# Reading a minibinder's interface with myosin heavy chain

Let's begin with a phenylalanine. It sits on a helix of our target, myosin heavy chain from jawed vertebrates, among a tyrosine and several aliphatic side chains. Beside this oily patch runs the edge of a β-strand, with charged residues near either end.

Here is the target sequence: MSRFLDLAEFGEAALYIRLTNLEHLAAKAQAFDGTKRSWLPDDVEAYVEVEVKELNGDKTTVETKDGRFLVVKEDDLQPMNPPKFDMMEDMAMLTHLNEASVLFNMRRRYSMWMVYTYSGLFCVAVNPYKWLPVYSTQVIAAYKGRRRLETPPHIYAVADNAYTDLLKNRENQSMLITGESGAGKTVNTKRVIQYFAIVAALGENLKKGGL

And here is our starting minibinder, 76 residues long: NNTKYIIIITDDIEVVVFEVNTDTEAIRLILLFAVEPDTEAELDAGVEAQIPGQADEAKEAVRRETLRYFRVRLAQ

The predicted pose of the binder on its target:
């Protein structure tokens, strides 16, 4: 099906781009009851996991993971996705797309230094505030010419998609990079420039016959 | 025509433009602004400095796309 399933093409970057097979198997093995587990707003953590204990009209008794019981409005709860959706690469594919689930998915991926996540047409980047070995000619070569749907989240996929669409549709393309100060806009812009510089260099070598 | 452009813009008003030849697939960087130009004269000077000797049609296409991004942002 997908050429991308061969993580060996990414070299050392593979650890920071996609979950290992073992991590996938562990997530799929977890038991899950969606009628009992939900997200509750929290002043410190934004959202915390709770277990629904009792429904009584529009009020619901929940238990936090530290064992406290609370009575909340059912409307305050947000449904939780099953564990098989943990660290999902495209958040548009979550069964429950809500603020709590989006934040949790991004936190989970960030805990493994997977700093890119797709969200439909967007690619969300979280600034790791350190260097990661995910920007190289080897990684660029792995993304070049592949469909975005078949690639793990990366700014290179966004760049290649724009380039491929330009060639296919013969239309100008635009990329908008937004975020708060310190979010990594300039860093990601430089990585797009790097991507096209390497792609240009590879094409120039082939044009000259590689002799 | 066989020339198209990829335009990258940030909400910090950085603008990068790549020219792509759709027949040969050649790519080259032709414009880099770190700050939004204050006037059309500054934009014109920047375009001329980065792509001197290009056909007027190419310069106008790059200028128009750059202005469209700045003007749309300023209007919002």
């Amino acid at each position: 099906m997908s050429r991308f399933l061969d993580l060996a093409e990414f070299g050392e970057a593979a650890l920071y781009i996609r979950l290992t097979n073992l991590e996938h198997l562990a997530a799929k093995a977890q038991a899950f009851d969606g009628t009992k587990r939900s997200w509750l707003p929290d002043d410190v953590e934004a959202y915390v996991e709770v277990e629904v204990k009792e429904l009584n009209g529009d009020k619901t008794t929940v238990e936090t993971k530290d064992g406290r019981f609370l009575v909340v409005k059912e409307d305050d709860l947000q449904p939780m996705n099953p564990p098989k959706f943990d660290m999902m690469e495209d958040m548009a594919m979550l069964t429950h797309l809500n603020e709590a689930s989006v934040l949790f998915n991004m936190r989970r991926r960030y805990s493994m230094w997977m700093v890119y996540t797709y969200s439909g047409l967007f690619c969300v980047a979280v600034n790791p505030y350190k260097w990661l070995p995910v920007y190289s000619t080897q990684v660029i070569a792995a993304y070049k010419g592949r469909r975005r749907l078949e690639t793990p989240p990366h700014i290179y996929a966004v760049a290649d998609n724009a380039y491929t669409d330009l060639l296919k549709n013969r239309e100008n393309q635009s990329m908008l990079i937004t975020g708060e100060s310190g979010a990594g806009k300039t860093v990601n812009t430089k990585r797009v420039i790097q991507y096209f510089a390497i792609v240009a260099a590879l094409g120039e070598n082939l044009k000259k016959g590689g002799l | 025509n066989n020339t198209k452009y990829i335009i990258i813009i940030t909400d910090d008003i950085e603008v990068v433009v790549f020219e792509v030849n759709t027949d040969t697939e050649a790519i080259r960087l032709i414009l880099l602004f770190a700050v939004e130009p204050d006037t059309e004269a500054e934009l014109d000077a920047g375009v001329e400095a980065q792509i001197p000797g290009q056909a007027d049609e190419a310069k106008e296409a790059v200028r128009r796309e750059t202005l469209r991004y700045f003007r749309v942002r300023l209007a919002q």

Nothing here is measured: the structures are predictions, and every statement about binding is inferred from them.

That phenylalanine is Phe196, and the binder reaches it with Ile6, Phe18 and Ile27, one from each of three strands. The first strand also pairs with the target's backbone at Gln173, Met175 and Ile177. As we go, any residue numbered above 100 belongs to the target. We compare each variant with the reference, meaning the best design so far.

## 1. I8V

We start on the binder's first strand, where Ile8 rests against the target's Met175, Ile177 and Val192. I8V trims it by a methyl group.

The variant is expected to be a stronger binder, and it becomes the reference. Val8 keeps Met175 and Ile177, while the binder's Phe18 takes over Val192 and its Ile27 moves from Val199 to Ala200. Perhaps the smaller side chain lets the sheet settle more comfortably against the helix.

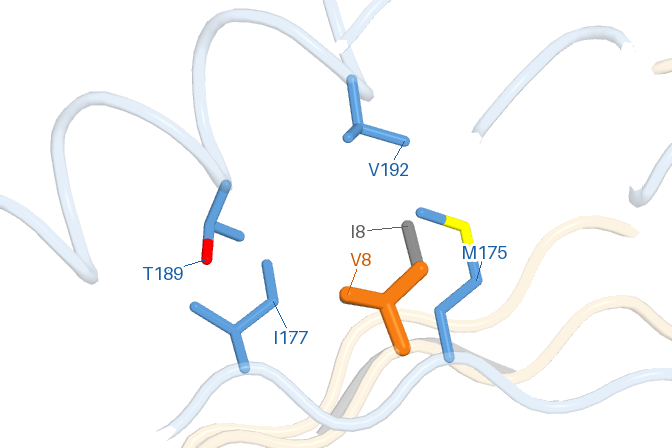
I8V, with the old side chain in gray, the new one in orange, and target residues Met175, Ile177, Thr189 and Val192 in blue. In every panel, a dashed line is a polar contact in that particular model; only those that persist from model to model count as bonds in the text.

## 2. V16M and R68I

Now take V16M and R68I together. Val16, on the binder's second strand, touches Ile193, while Arg68, on its second helix, only grazes Ser174.

We expect a weaker binder, so neither substitution stays. Met16 reaches Thr189 and Val192 as well as Ile193, but Ile68 finds no lasting partner. The binder shifts, and its Glu65 loses a hydrogen bond to Ser174. Either substitution could be responsible.

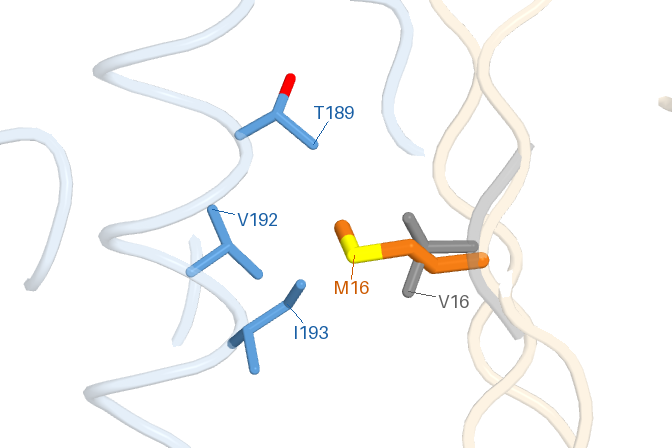
V16M beside the target's Thr189, Val192 and Ile193.

## 3. I27F

On the binder's third strand, Ile27 nestles among the target's Tyr163, Phe196 and Ala200. I27F puts an aromatic ring there.

This is expected to be a much weaker binder, and we keep isoleucine. The prediction gives no reliable placement, so there are no new contacts to read. A broad, rigid ring may simply fit this space poorly.

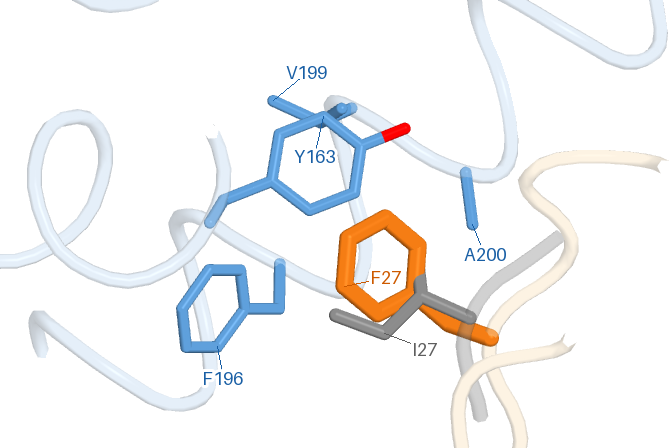
I27F among target residues Tyr163, Phe196, Val199 and Ala200.

## 4. I6R

Ile6 reaches from the first strand to Tyr163, Leu166 and Phe196. What happens with I6R?

The expectation is a far weaker binder, with no convincing bound arrangement, and the reference stands. The likely trouble is burial of a charge: arginine would give up water for largely nonpolar neighbours.

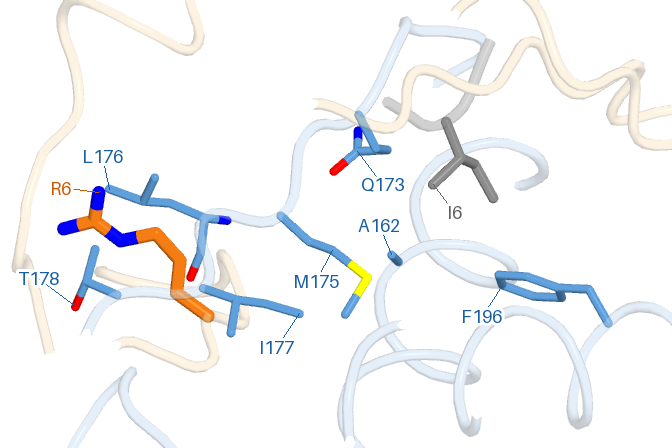
I6R laid onto the reference pose, with target residues including Ala162, Met175 and Phe196.

## 5. Y5Q and Y69H

Here the binder exchanges two tyrosines, through Y5Q and Y69H. Tyr5, on the first strand, lies against Asn172 and makes backbone hydrogen bonds to Asn172 and Gln173. Tyr69, on the second helix, leans on Leu176.

Together they give what is expected to be a much weaker binder, and both are dropped. The complex cannot be modelled with confidence. Both substitutions reduce nonpolar surface, but we cannot divide the cost between them.

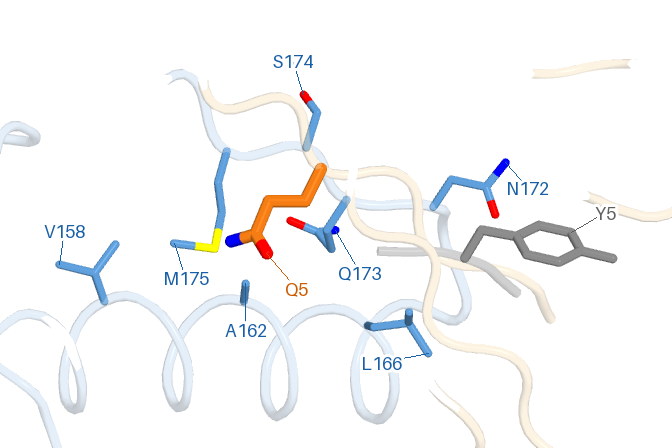
Y5Q overlaid on the reference pose, with target residues including Asn172, Gln173 and Ser174.

## 6. Y5E

Y5E changes only Tyr5, putting an acid in place of the ring that lies on Asn172.

A far weaker binder is again expected, again without a trustworthy placement, so tyrosine stays. Glutamate could in principle make the same backbone bonds, which suggests that the ring matters, through packing or by steadying the strand. That would also fit the glutamine variant.

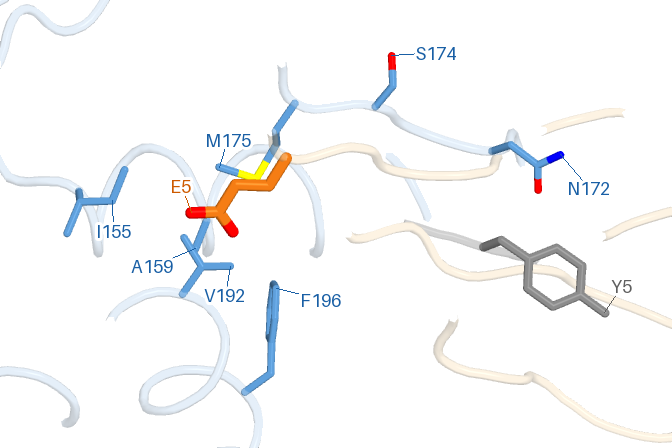
Y5E superimposed on the reference pose, with target residues including Asn172, Ser174 and Met175.

## 7. D11W

In the loop after the first strand, Asp11 bonds to the backbone of Ile177 and Gly179, touches Thr178 and forms a salt bridge with Lys185. D11W replaces it with tryptophan.

Expected binding is about the same, and we retain the reference. Trp11 keeps the Ile177 and Thr178 contacts, but the salt bridges to Lys185 disappear, including that of the binder's Asp12. Meanwhile, the binder's Thr10 gains Ile177 and Thr189, and its Ile13 meets Lys185. These gains plausibly offset the losses.

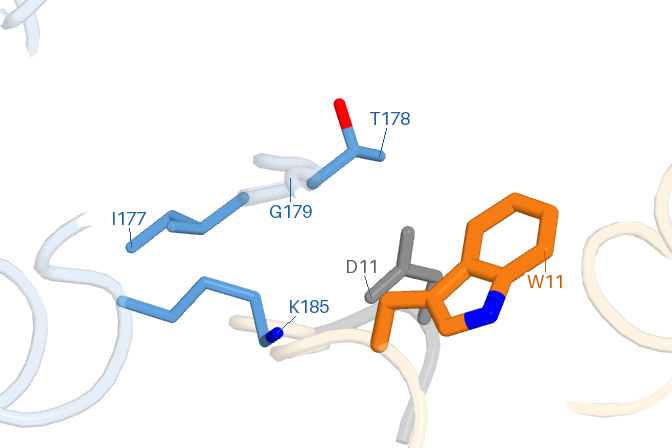
D11W with the target's Ile177, Thr178, Gly179 and Lys185.

## 8. N21Y

Asn21 ends the binder's second strand and only brushes Leu167. N21Y gives it a large aromatic side chain.

The variant is expected to be a much weaker binder and is set aside. No dependable complex emerges, and the old contacts don't explain why. One possibility is that asparagine helps shape the adjoining turn.

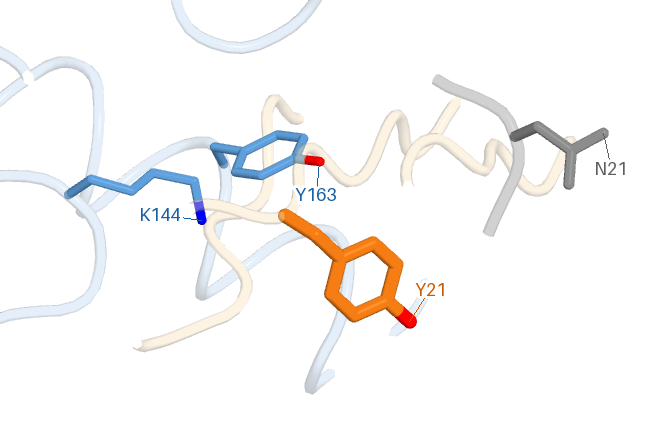
N21Y placed on the reference pose, with target residues Lys144 and Tyr163.

## 9. I7Y

Back on the first strand, Ile7 pairs through its backbone with Gln173 and Met175. The substitution is I7Y.

We expect a binder of similar strength, so Ile7 remains. Tyr7 preserves the pairing and adds packing against Asn172 and Ser174, but the binder's Glu65 loses its bond to Ser174 and its Tyr69 leaves Leu176. It looks like an even trade.

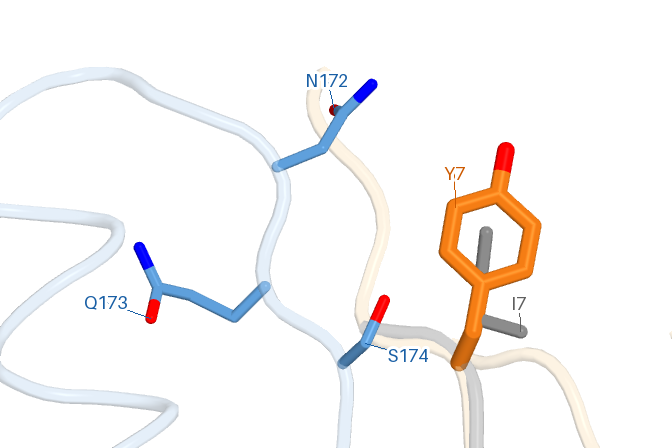
I7Y alongside the target's Asn172, Gln173 and Ser174.

## 10. F18N

From the second strand, Phe18 covers Val192, Ile193 and Phe196 on the target's helix. F18N makes it small and polar.

A weaker binder is the expected result, and phenylalanine is retained. Asn18 touches only Phe196, the binder changes position, and its Val8 and Val20 lose Ile177 and Tyr163, respectively. The ring probably both covers the helix and seats the neighbouring side chains.

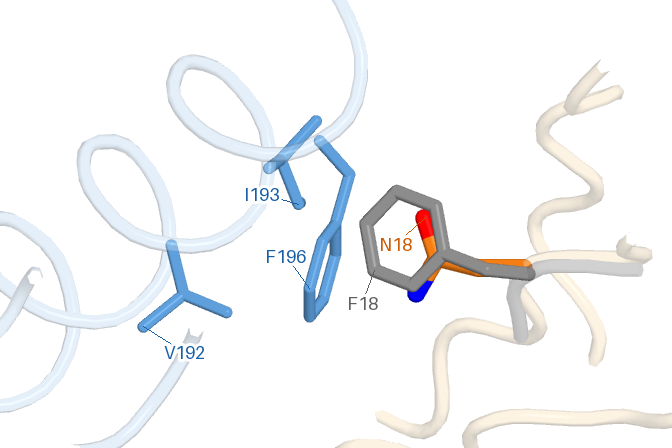
F18N facing target residues Val192, Ile193 and Phe196.

## 11. K4S

Near the start of the first strand, Lys4 stretches along Leu166, Arg170 and Glu171. K4S shortens it and removes its charge.

This one is expected to be a stronger binder, so K4S joins I8V in the reference. Ser4 touches only Leu166. Elsewhere, the packing rearranges a little and the binder's Tyr69 gains a hydrogen bond to Ser174. Removing a positive charge beside Arg170 may be worth more than the lost contacts.

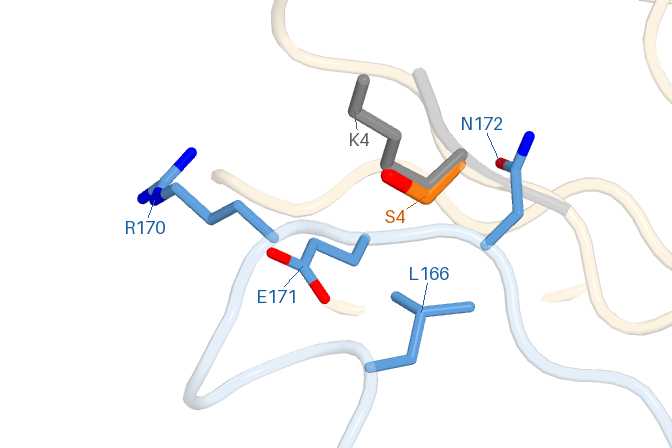
K4S near the target's Leu166, Arg170, Glu171 and Asn172.

## 12. I9V

Ile9 continues the first strand's backbone pairing, with Met175 and Ile177. I9V takes away a methyl group.

Here the trim is expected to make a weaker binder, and it isn't carried forward. Val9 keeps the pairing and even touches Leu176, but the binder's Glu65, Arg68 and Tyr69 each lose an interaction with Ser174. Isoleucine may help position the second helix.

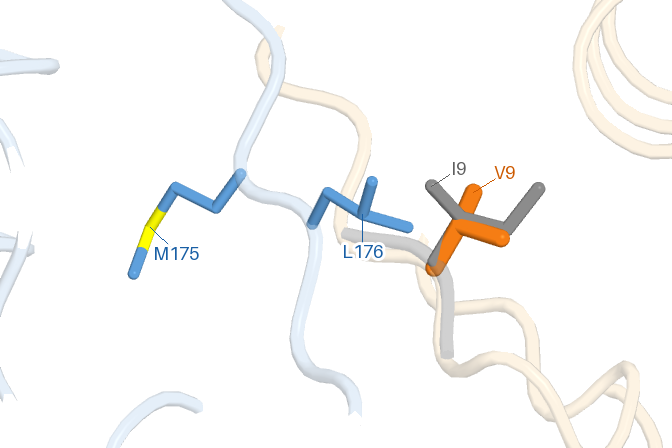
I9V next to target residues Met175 and Leu176.

## 13. I9P and E25Q

I9P changes that same paired position, and E25Q comes with it. Glu25, on the binder's third strand, rests on Leu167 and bonds through its backbone to Tyr163.

We expect a far weaker binder and keep neither substitution. There is no credible placement to inspect. Proline is the natural suspect, since it lacks the amide hydrogen used in strand pairing, although this variant doesn't isolate it.

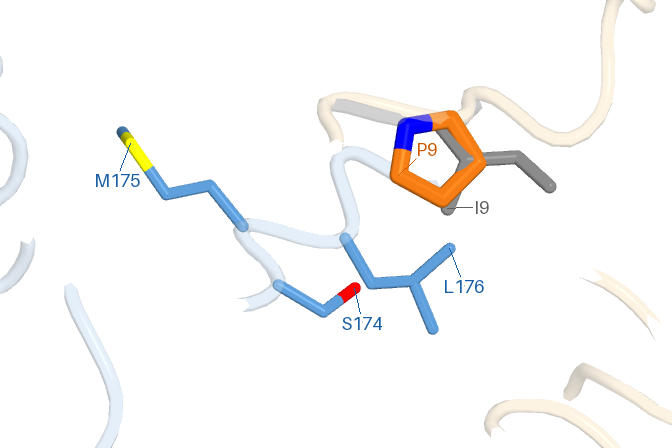
I9P with the target's Ser174, Met175 and Leu176.

## 14. I27M

In the current reference, the binder's Ile27 contacts Tyr163, Phe196 and Val199. I27M offers similar volume in an unbranched chain.

The result is expected to be a much weaker binder, leaving the reference unchanged. Met27 touches the same residues, so its contacts alone don't explain the drop, though the binder's Arg68 and Tyr69 lose their bonds to Ser174. Isoleucine's compact, branched shape may hold the sheet in a way flexible methionine cannot.

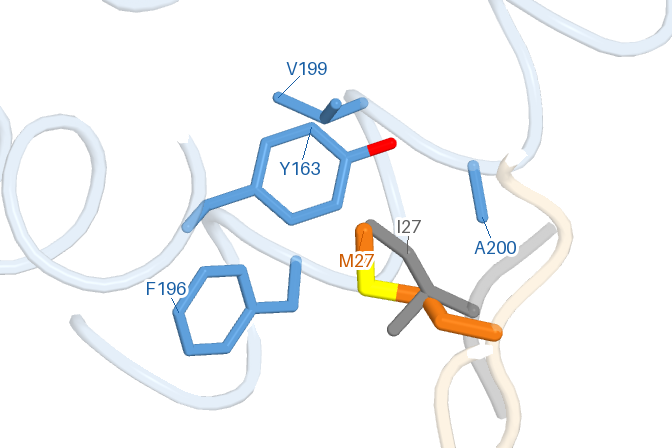
I27M against target residues Tyr163, Phe196, Val199 and Ala200.

## 15. I27W

Stay with Ile27 and its partners Tyr163, Phe196 and Val199, and consider I27W.

Tryptophan, too, is expected to give a far weaker binder, and we leave it behind. Trp27 abandons those partners for Ala197 and Ala200, while the binder's Val8 loses Met175 and Ile177 and its Phe18 loses Ile193. Taken with phenylalanine and methionine, this suggests that shape matters here beyond hydrophobicity.

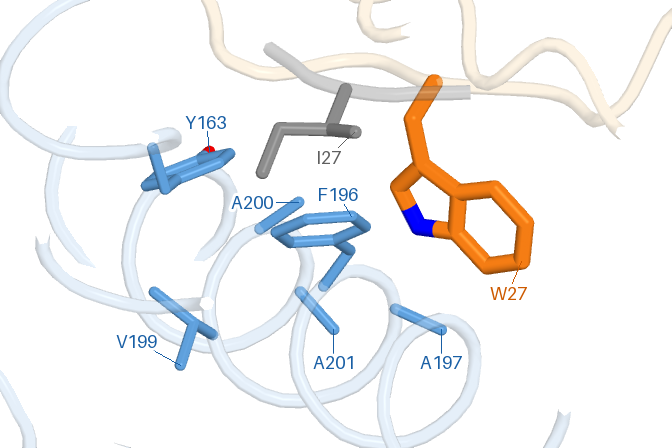
I27W with target residues including Tyr163, Phe196, Ala197 and Ala200.

## 16. E25G and Y69A

E25G and Y69A shrink two binder residues at once. Glu25 touches Leu167 and makes its backbone bond to Tyr163. Tyr69 lies against Ser174 and Leu176, hydrogen bonding to the serine.

This variant is expected to be a much stronger binder, and both substitutions enter the reference. Gly25 keeps the bond to Tyr163, and Ala69 scarcely reaches Leu176. Elsewhere in the binder, Thr10 meets Lys185, Leu29 meets Ile193, and Ile27 trades Val199 for Ala200. Less bulk may let the sheet seat better, but we can't credit either substitution alone.

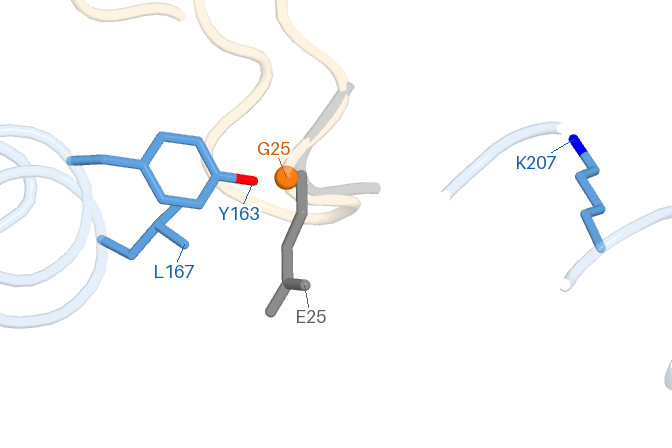
E25G with the target's Tyr163, Leu167 and Lys207.

## 17. S4Q

The binder's Ser4 touches just Leu166. S4Q lengthens it while keeping it neutral.

Predicted strength is essentially unchanged, so serine stays. Gln4 adds packing on Arg170 and Glu171 and bonds to the backbone of Arg170 and Asn172, with no evident benefit. Since a short and a longer neutral residue fare alike, lysine's charge seems a likelier drawback than its length.

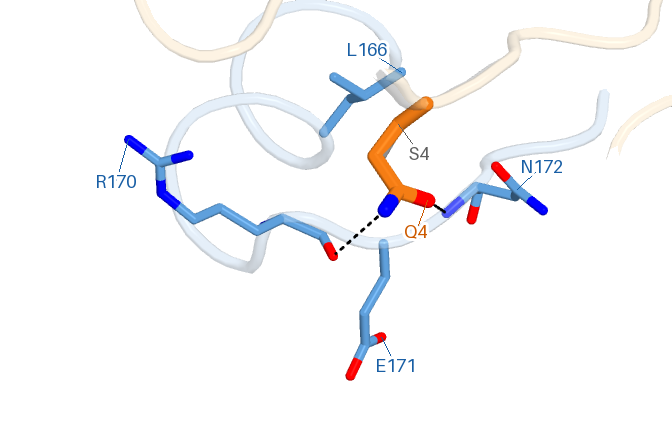
S4Q beside target residues Leu166, Arg170, Glu171 and Asn172.

## 18. R68I

Now R68I appears by itself. In this reference, Arg68 reaches from the second helix to hydrogen bond with Ser174.

We expect a much weaker binder, and arginine is kept. The binder moves, Ile68 makes a backbone bond with Thr178, and the binder's Ile27 and Leu29 lose Ala200 and Ile193, respectively. Arginine probably helps locate the helix. Its loss may also have contributed in variant 2, although the background there differs.

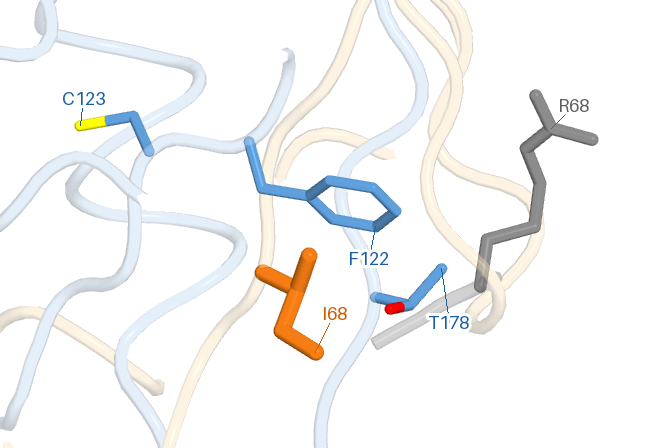
R68I with the reference binder laid onto the new pose, showing target residues Phe122, Cys123 and Thr178.

## What this target asks of a binder

The best design overall is variant 16, which carries K4S, I8V, E25G and Y69A. It is expected to be a far stronger binder than the start, and its interface is predicted with confidence.

Here is its sequence: NNTSYIIVITDDIEVVVFEVNTDTGAIRLILLFAVEPDTEAELDAGVEAQIPGQADEAKEAVRRETLRAFRVRLAQ

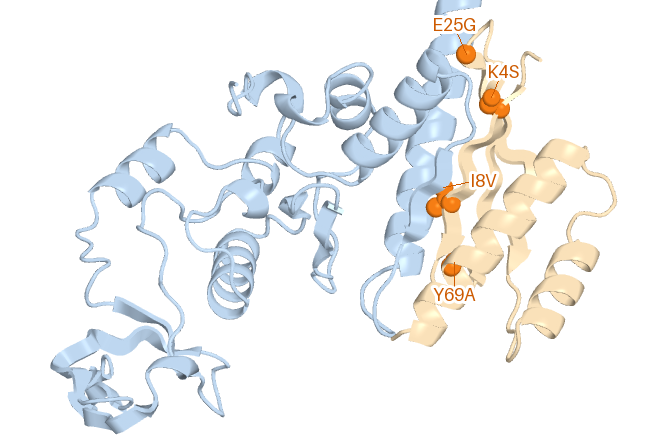
The whole final complex, with the target pale blue, the binder pale orange, and side chains that differ from the start as orange spheres.

So what should you take away? The predictions favor a binder strand, running from Tyr5 to Ile9 and on into Asp11, that pairs with the target's Gln173, Met175 and Ile177. Along it they prefer tyrosine at position 5, valine at 8 and isoleucine at 9, while positions 7 and 11 tolerate large aromatics.

Around the target's Phe196, they favor well-fitted hydrophobic side chains: the binder's Ile6, Phe18 and Ile27. At the margins, they prefer a neutral polar residue at binder position 4, arginine at 68 facing Ser174, and small residues at 25 and 69, judged as a pair.

They argue against a charge at binder position 6, an acid at 5, a small polar residue at 18, tyrosine at 21, aromatics or methionine at 27, and probably proline in the paired strand. On this surface, the predictions favor a well-seated sheet over side chains that merely touch more of the target.